# Side-chain substitutions in a minibinder for an ImmA/IrrE metallo-endopeptidase

The starting design is a 91-residue helical minibinder that rests its first two helices against a bacterial ImmA/IrrE family metallo-endopeptidase.

Target sequence: MALRRGFKAEAERIATETWEAMNLEPGDRMDGVALAKHLGCSVHSASELVDIRDLQRLYDLQKNAFFACTFKFAGKRPAVVYNPLMDEPRRNSDVAHEAAHLCLDHQLSRLKRVGGVAFLSCDKTQEEEASWLAGCLLLPRFALMHDLKRRLSQKNISEKRVLSTDMVAYRIRVTGAARQFRS

Starting binder: MEEEKEEKKKKEAKEVIKVYLEFLIEIAIGLLKLQKEEEGEDDEEDEEIKEKALEILKEMLEEFGEENEDLGEILYDVAVELFKKYFEEED

A model of the two together, with the target as the first chain:
Amino acid sequence: MALRRGFKAEAERIATETWEAMNLEPGDRMDGVALAKHLGCSVHSASELVDIRDLQRLYDLQKNAFFACTFKFAGKRPAVVYNPLMDEPRRNSDVAHEAAHLCLDHQLSRLKRVGGVAFLSCDKTQEEEASWLAGCLLLPRFALMHDLKRRLSQKNISEKRVLSTDMVAYRIRVTGAARQFRS
Amino acid sequence: MEEEKEEKKKKEAKEVIKVYLEFLIEIAIGLLKLQKEEEGEDDEEDEEIKEKALEILKEMLEEFGEENEDLGEILYDVAVELFKKYFEEED
């Protein structure tokens, strides 16, 4: 059972409330960094913290070893660190994924993703919930419907909202939004 | 020849794990320094930040070992190398 009953409706409600709290209109875009900061995180490029050559070395060894991570030290606010070698749509979704864990109050291990090595203590249910909620936060159904009513193509939506075309296609598929406009 | 291929695979896995854990430790150190500066008042020495980062490394190795029991020998080798790097200062 991939998602608990009612989770998808809850995720859309969370996204709606978050957009309202951030004073976003349906035609605006959700920025993952702004979202994380709204939730009380600091957000950093890995290049601010380590020599870019060390990041490049890791990338050369295994291209998918690092996208983003979250550190929470005792008594400190959470810090999200993203990979600056990724393009902006990818960073946007990676940071939103980290923020979704915070929205759901997930207890995170310090090591969430190691490329070709198994995930450390990642609850598969929690990762699936975070992925679904991140998609809702980045492109909730009401924002997607706003764009579809205006006949924007997937490419137009991708560029307008700084999301990959894969993410836009995914949101259209999982919401069933395209079916509402077939005649 | 078969042993050489197996040893090469183990060496490659060890290097990826070591580089990744080094990267995460350096990120943690950088964050601890930034958070100390944001609070402004605690002139904690670099050694205290280093000790906190090494505690994090220990926790990462324990969690990683629990999830990947088949990697125990590789993780031990990596742990030895990383603790030498961070305990043994060169000056």

Along binder helix 1, V19, Y20 and F23 gather around target L58, while I27 and L31 cover a hydrophobic patch that includes target L49, F71 and V81. Binder E38, E39 and E59 form salt bridges with target R77, K76 and R110, respectively.

All structures and binding outcomes here are computed rather than measured. Each variant is built on and compared with the reference, the best design so far. Substitutions are always in the binder.

## I17->K, G30->A, I56->V and E67->D

The short version for this set: binding is predicted to worsen. The shorter V56 and D67 lose their contacts with target F73 and L120, and binder I27 loses part of its patch. New packing by K17 on target V117 and F119, and by A30 on target L49, apparently fails to compensate.

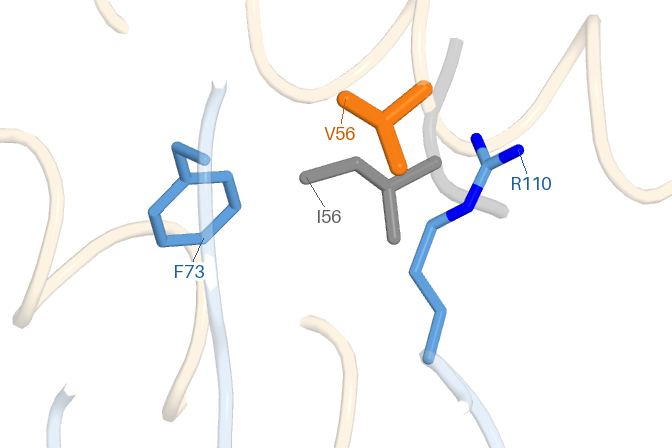
I56->V near target F73 and R110, with the old side chain gray, the new one orange and target residues blue. Here and below, any dashes link polar atoms that lie close in one sampled model; a bond that most other predictions lack is treated as absent in the text.

## L34->R, K52->Y and M60->L

With these substitutions, the modelled complex seems more loosely bound. R34 gains a salt bridge to target E48, but L60 lacks methionine's contact with target L111. The binder also shifts, and its I56 leaves target F73. The lost packing may outweigh the new charge pair.

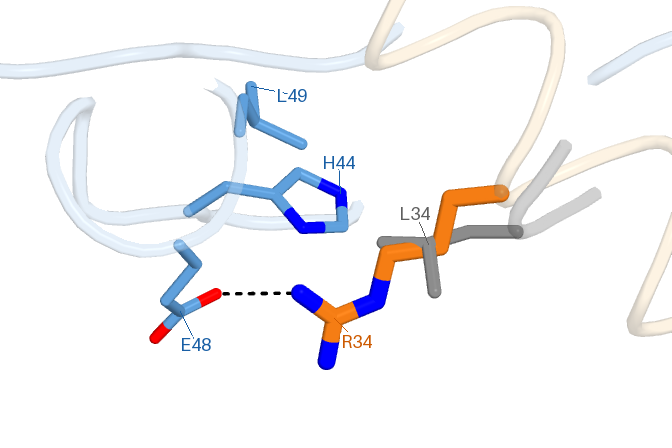
L34->R beside target H44, E48 and L49.

## V16->T, I17->N, L24->V and E67->R

The computed verdict on this variant is reduced binding. Position 24 trades target L111 for F71, and R67 gives up target L120. Valine branches at its beta carbon and suits a helix less well than leucine, which may add to the cost.

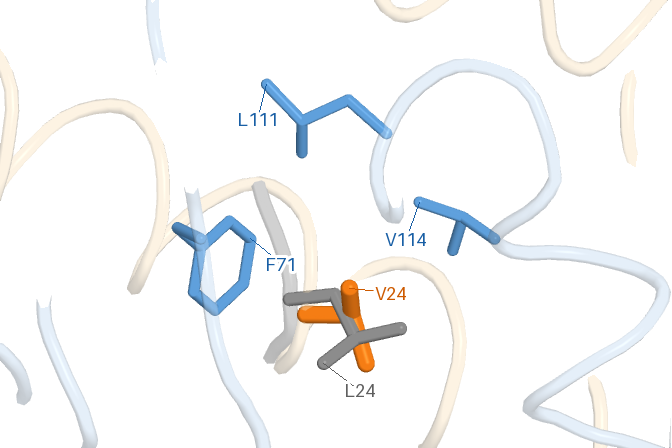
L24->V with target F71, L111 and V114.

## E12->Y, A13->I, Y20->F and L24->M

Our model estimates that these substitutions boost binding. Y12 hydrogen-bonds to the backbone of target L61, where glutamate has no lasting contact. F20 keeps tyrosine's partners and adds target L111, while the flexible M24 leaves that residue for target C69 and F71.

Removing the hydroxyl at position 20 plausibly suits its nonpolar surroundings, though no single substitution can be credited. All four are carried forward in the new reference.

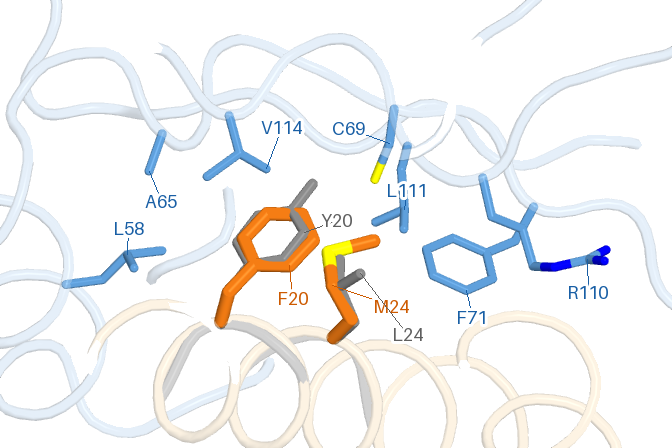
Y20->F and L24->M among target L58, A65, C69, F71, L111 and V114.

## E3->L, Q35->M, N68->L and Y86->F

With this set, the predicted association with the target seems to hold. M35 exchanges glutamine's hydrogen bond to the backbone of target R77 for packing against target F73, and L68 reaches target V117. Positions 3 and 86 stay off the interface. Gains and losses may cancel, and the reference is kept.

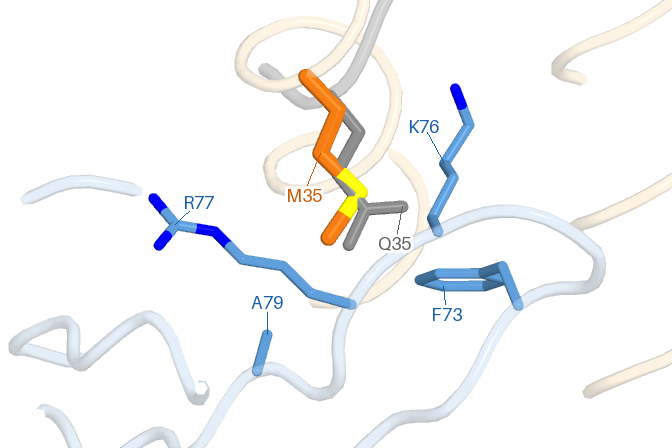
Q35->M near target F73, K76 and R77.

## Y12->A, F20->D, L34->K and N68->D

The predicted affinity of this variant trails that of the reference. A12 loses the hydrogen bond to target L61, and K34 moves from target L49 to H44. D20 meets only target G115, abandoning the ring's hydrophobic partners. A carboxylate is costly to remove from water, so it is probably a poor fit here.

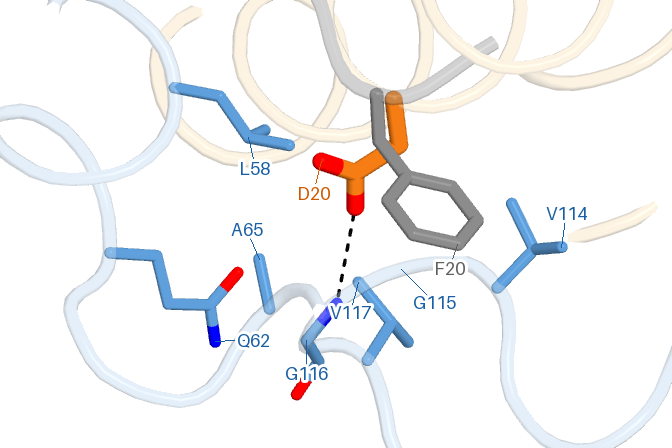
F20->D with target L58, A65, V114 and G115.

## I27->Q, Q35->I, I56->A and F64->H

In short, weaker binding is expected from these substitutions. Polar Q27 keeps target F71 and adds target F66, but loses target A46, L49, V50 and V81. I35 cannot make glutamine's hydrogen bond, and A56 no longer reaches target F73 or R110. Any of these losses could contribute.

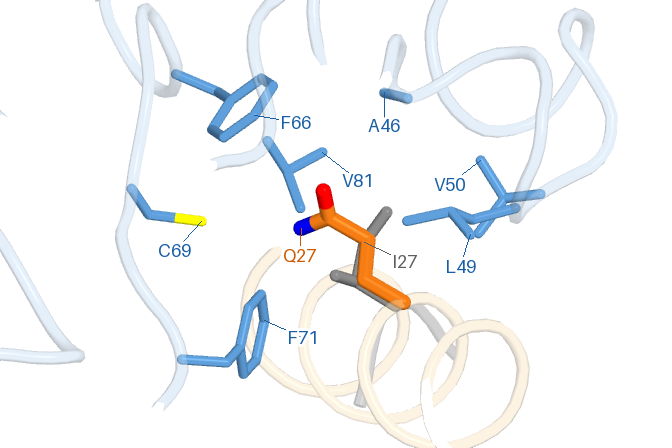
I27->Q among target A46, L49, V50, F66, F71 and V81.

## Q35->M, M60->L and N68->L

With these three, the modelled complex seems just as tightly bound. M35 again trades a hydrogen bond for packing, L60 preserves the contact with target R110, and L68 lies against target V117 and A118. Extra hydrophobic contact at these edges brings no evident net gain, so the reference stays.

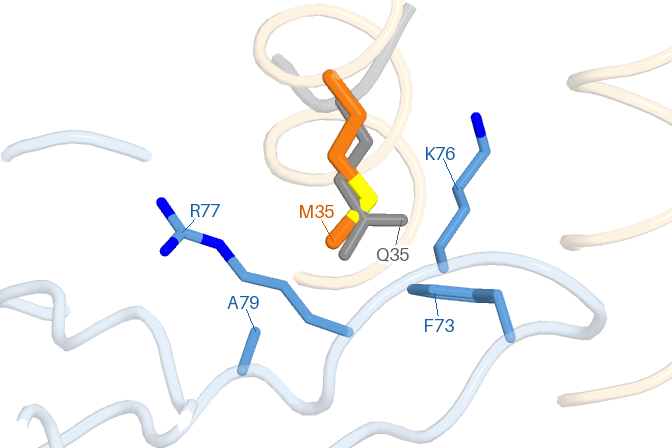
Q35->M beside target F73, K76, R77 and A79.

## E15->S, F23->Q, E26->Q and E63->A

The predicted verdict here is unchanged binding. Q23 contacts target D54 in place of the ring's broad hydrophobic footprint, which might look costly. However, binder F20, M24 and I27 all take up contact with target F66, perhaps compensating for the missing ring. The substitutions are not retained.

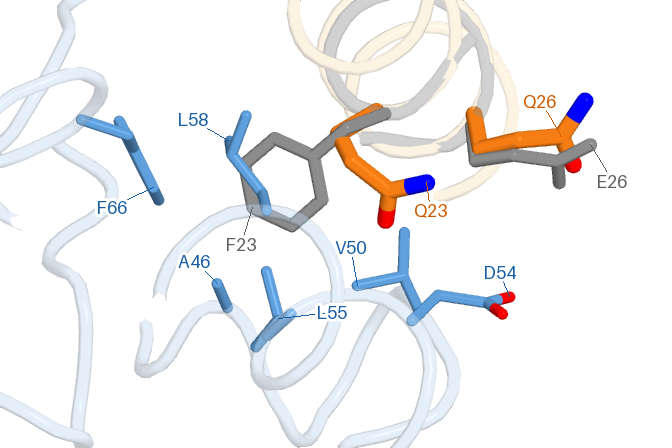
F23->Q and E26->Q near target V50, D54, L55, L58 and F66.

## I27->G, A28->V, L32->R and E67->D

Our model estimates that this combination diminishes binding. Glycine leaves the patch beneath position 27 largely uncovered and tends to destabilize helices. R32 still contacts target F73 but brings a positive charge near target K76. Both changes plausibly outweigh the contact V28 adds with target F73.

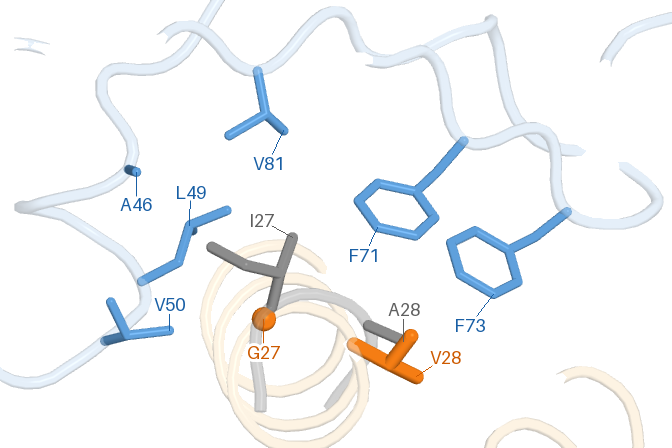
I27->G and A28->V with target L49, V50, F71 and F73.

## M24->I, E26->W and L71->I

With these substitutions, the computed association seems to deteriorate. I24 keeps target F71 but loses target C69. W26 settles against target V50 while binder I27 loses target A46 and V50, suggesting that the bulky ring competes with its neighbor. Binder position 71 makes no lasting contact either way.

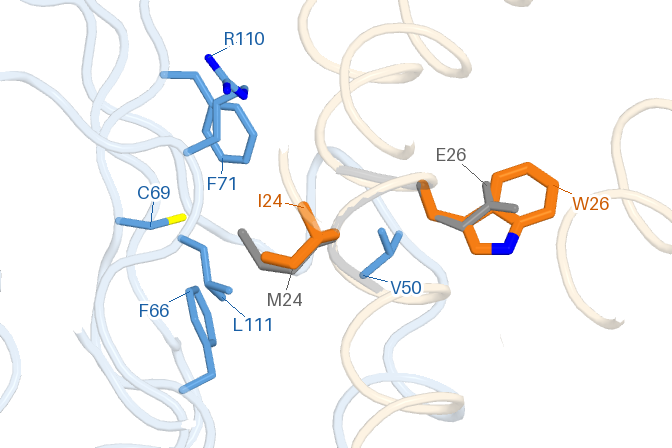
M24->I and E26->W near target V50, C69 and F71.

## E26->F, G30->N, L31->H and E59->M

The predicted affinity of this variant falls far below that of the reference. The more polar H31 keeps target F71 and A79 but loses target H44, L49, F73 and V81, and M59 forfeits the salt bridge to target R110. A new hydrogen bond from N30 to the backbone of target L49 appears to be little compensation.

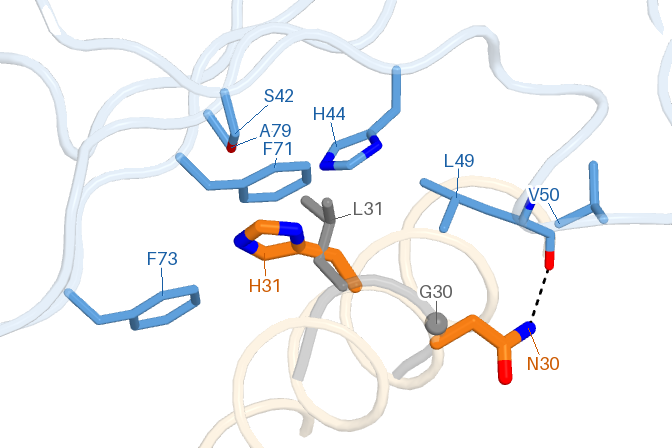
L31->H and G30->N among target H44, L49, F71, F73 and A79.

## F23->L, L31->I and I56->V

The short version for this trio: better binding is predicted. L23 keeps target V50, L55 and L58, adding D54 while releasing A46 and F66. I31 retains all of leucine's partners except target F71, and V56 still reaches target F73.

Elsewhere, binder Y12 gains packing on target L61, and binder V16 on target V114 and G115. The substituted positions lose contacts overall, so the benefit may come from how the helix seats. All three substitutions enter the new reference.

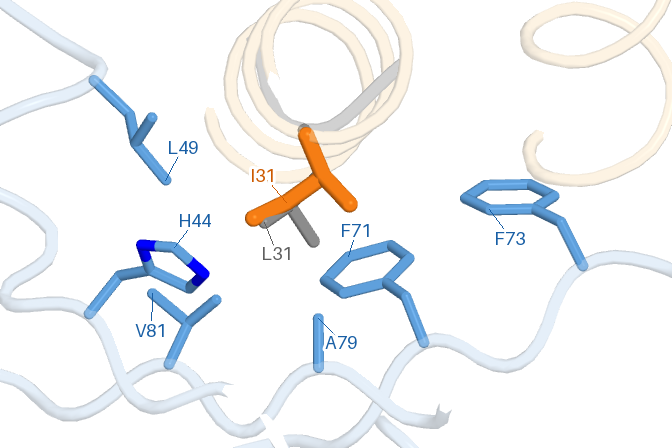
L31->I with target H44, L49, F71, F73, A79 and V81.

## A28->W, E38->Q and E63->N

The computed verdict on this set is reduced binding. W28 finds no partner beyond target F71, which alanine already touches. Q38 loses the salt bridge to target R77, N63 loses the hydrogen bond to target S109, and binder E59 separates from target R110. These lost polar links offer a likely explanation.

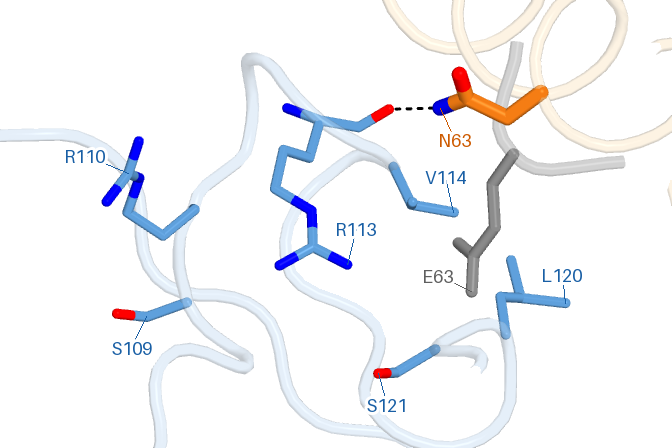
E63->N near target S109, R110 and R113.

## Y12->F, L32->R and V56->I

Our model estimates that these substitutions weaken binding. F12 still lies against target L61 but has no hydroxyl to bond with its backbone. R32 places a charge beside target F73, and I56, although larger than valine, loses contact with that ring. The salt bridge from binder E59 to target R110 also disappears, so the cost may be shared.

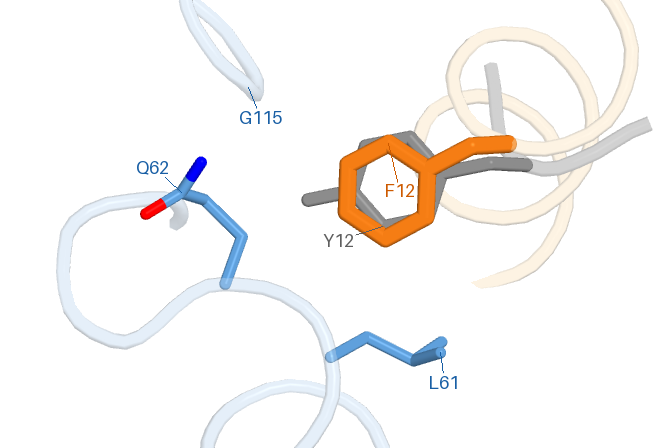
Y12->F beside target L61, Q62 and G115.

## The resulting design

The best design overall carries E12->Y, A13->I, Y20->F, F23->L, L24->M, L31->I and I56->V. It is predicted to bind better than the start, and its interface is modelled with confidence.

Final binder: MEEEKEEKKKKYIKEVIKVFLELMIEIAIGILKLQKEEEGEDDEEDEEIKEKALEVLKEMLEEFGEENEDLGEILYDVAVELFKKYFEEED

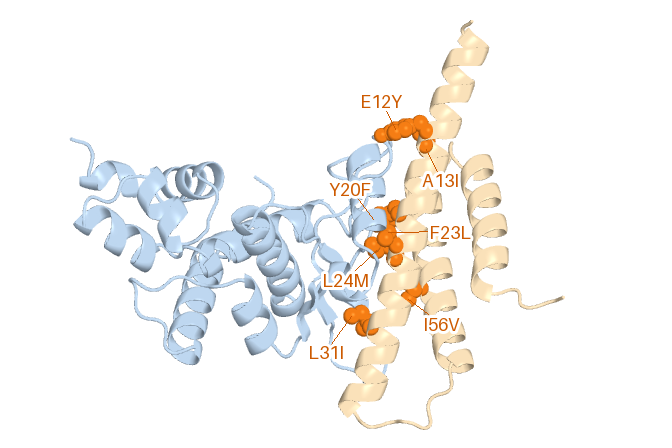
The final complex, with the target pale blue, the binder pale orange and side chains that differ from the start as orange spheres.

## What this target wants from a binder

Because every variant combines substitutions, preferences at single positions are inferences. The predictions favor a hydrophobic stripe along binder helix 1: F20 against target L58, F66 and L111, I27 against target F71 and V81, and isoleucine or leucine at 31 against target L49, F73 and A79. Methionine appears to suit binder position 24. Position 23 is more forgiving, with leucine in the best design and glutamine tolerated in one variant.

Around this stripe, the predictions favor specific polar links. Binder Y12 and Q35 bond to the target backbone, although methionine can stand in at 35. Binder E38, E39, E59 and E63 meet target R77, K76, R110 and S109, respectively. Valine at binder position 56 appears in both a better and a worse variant, so its own contribution is unclear.

In the binder, the predictions discourage charged or polar replacements at 20, 27 and 31, glycine at 27, positive charge at 32 or 34, beta branching at 24, large rings at 26 or 28, and replacing E67. They favor modest reshaping of the hydrophobic face with its polar border kept intact.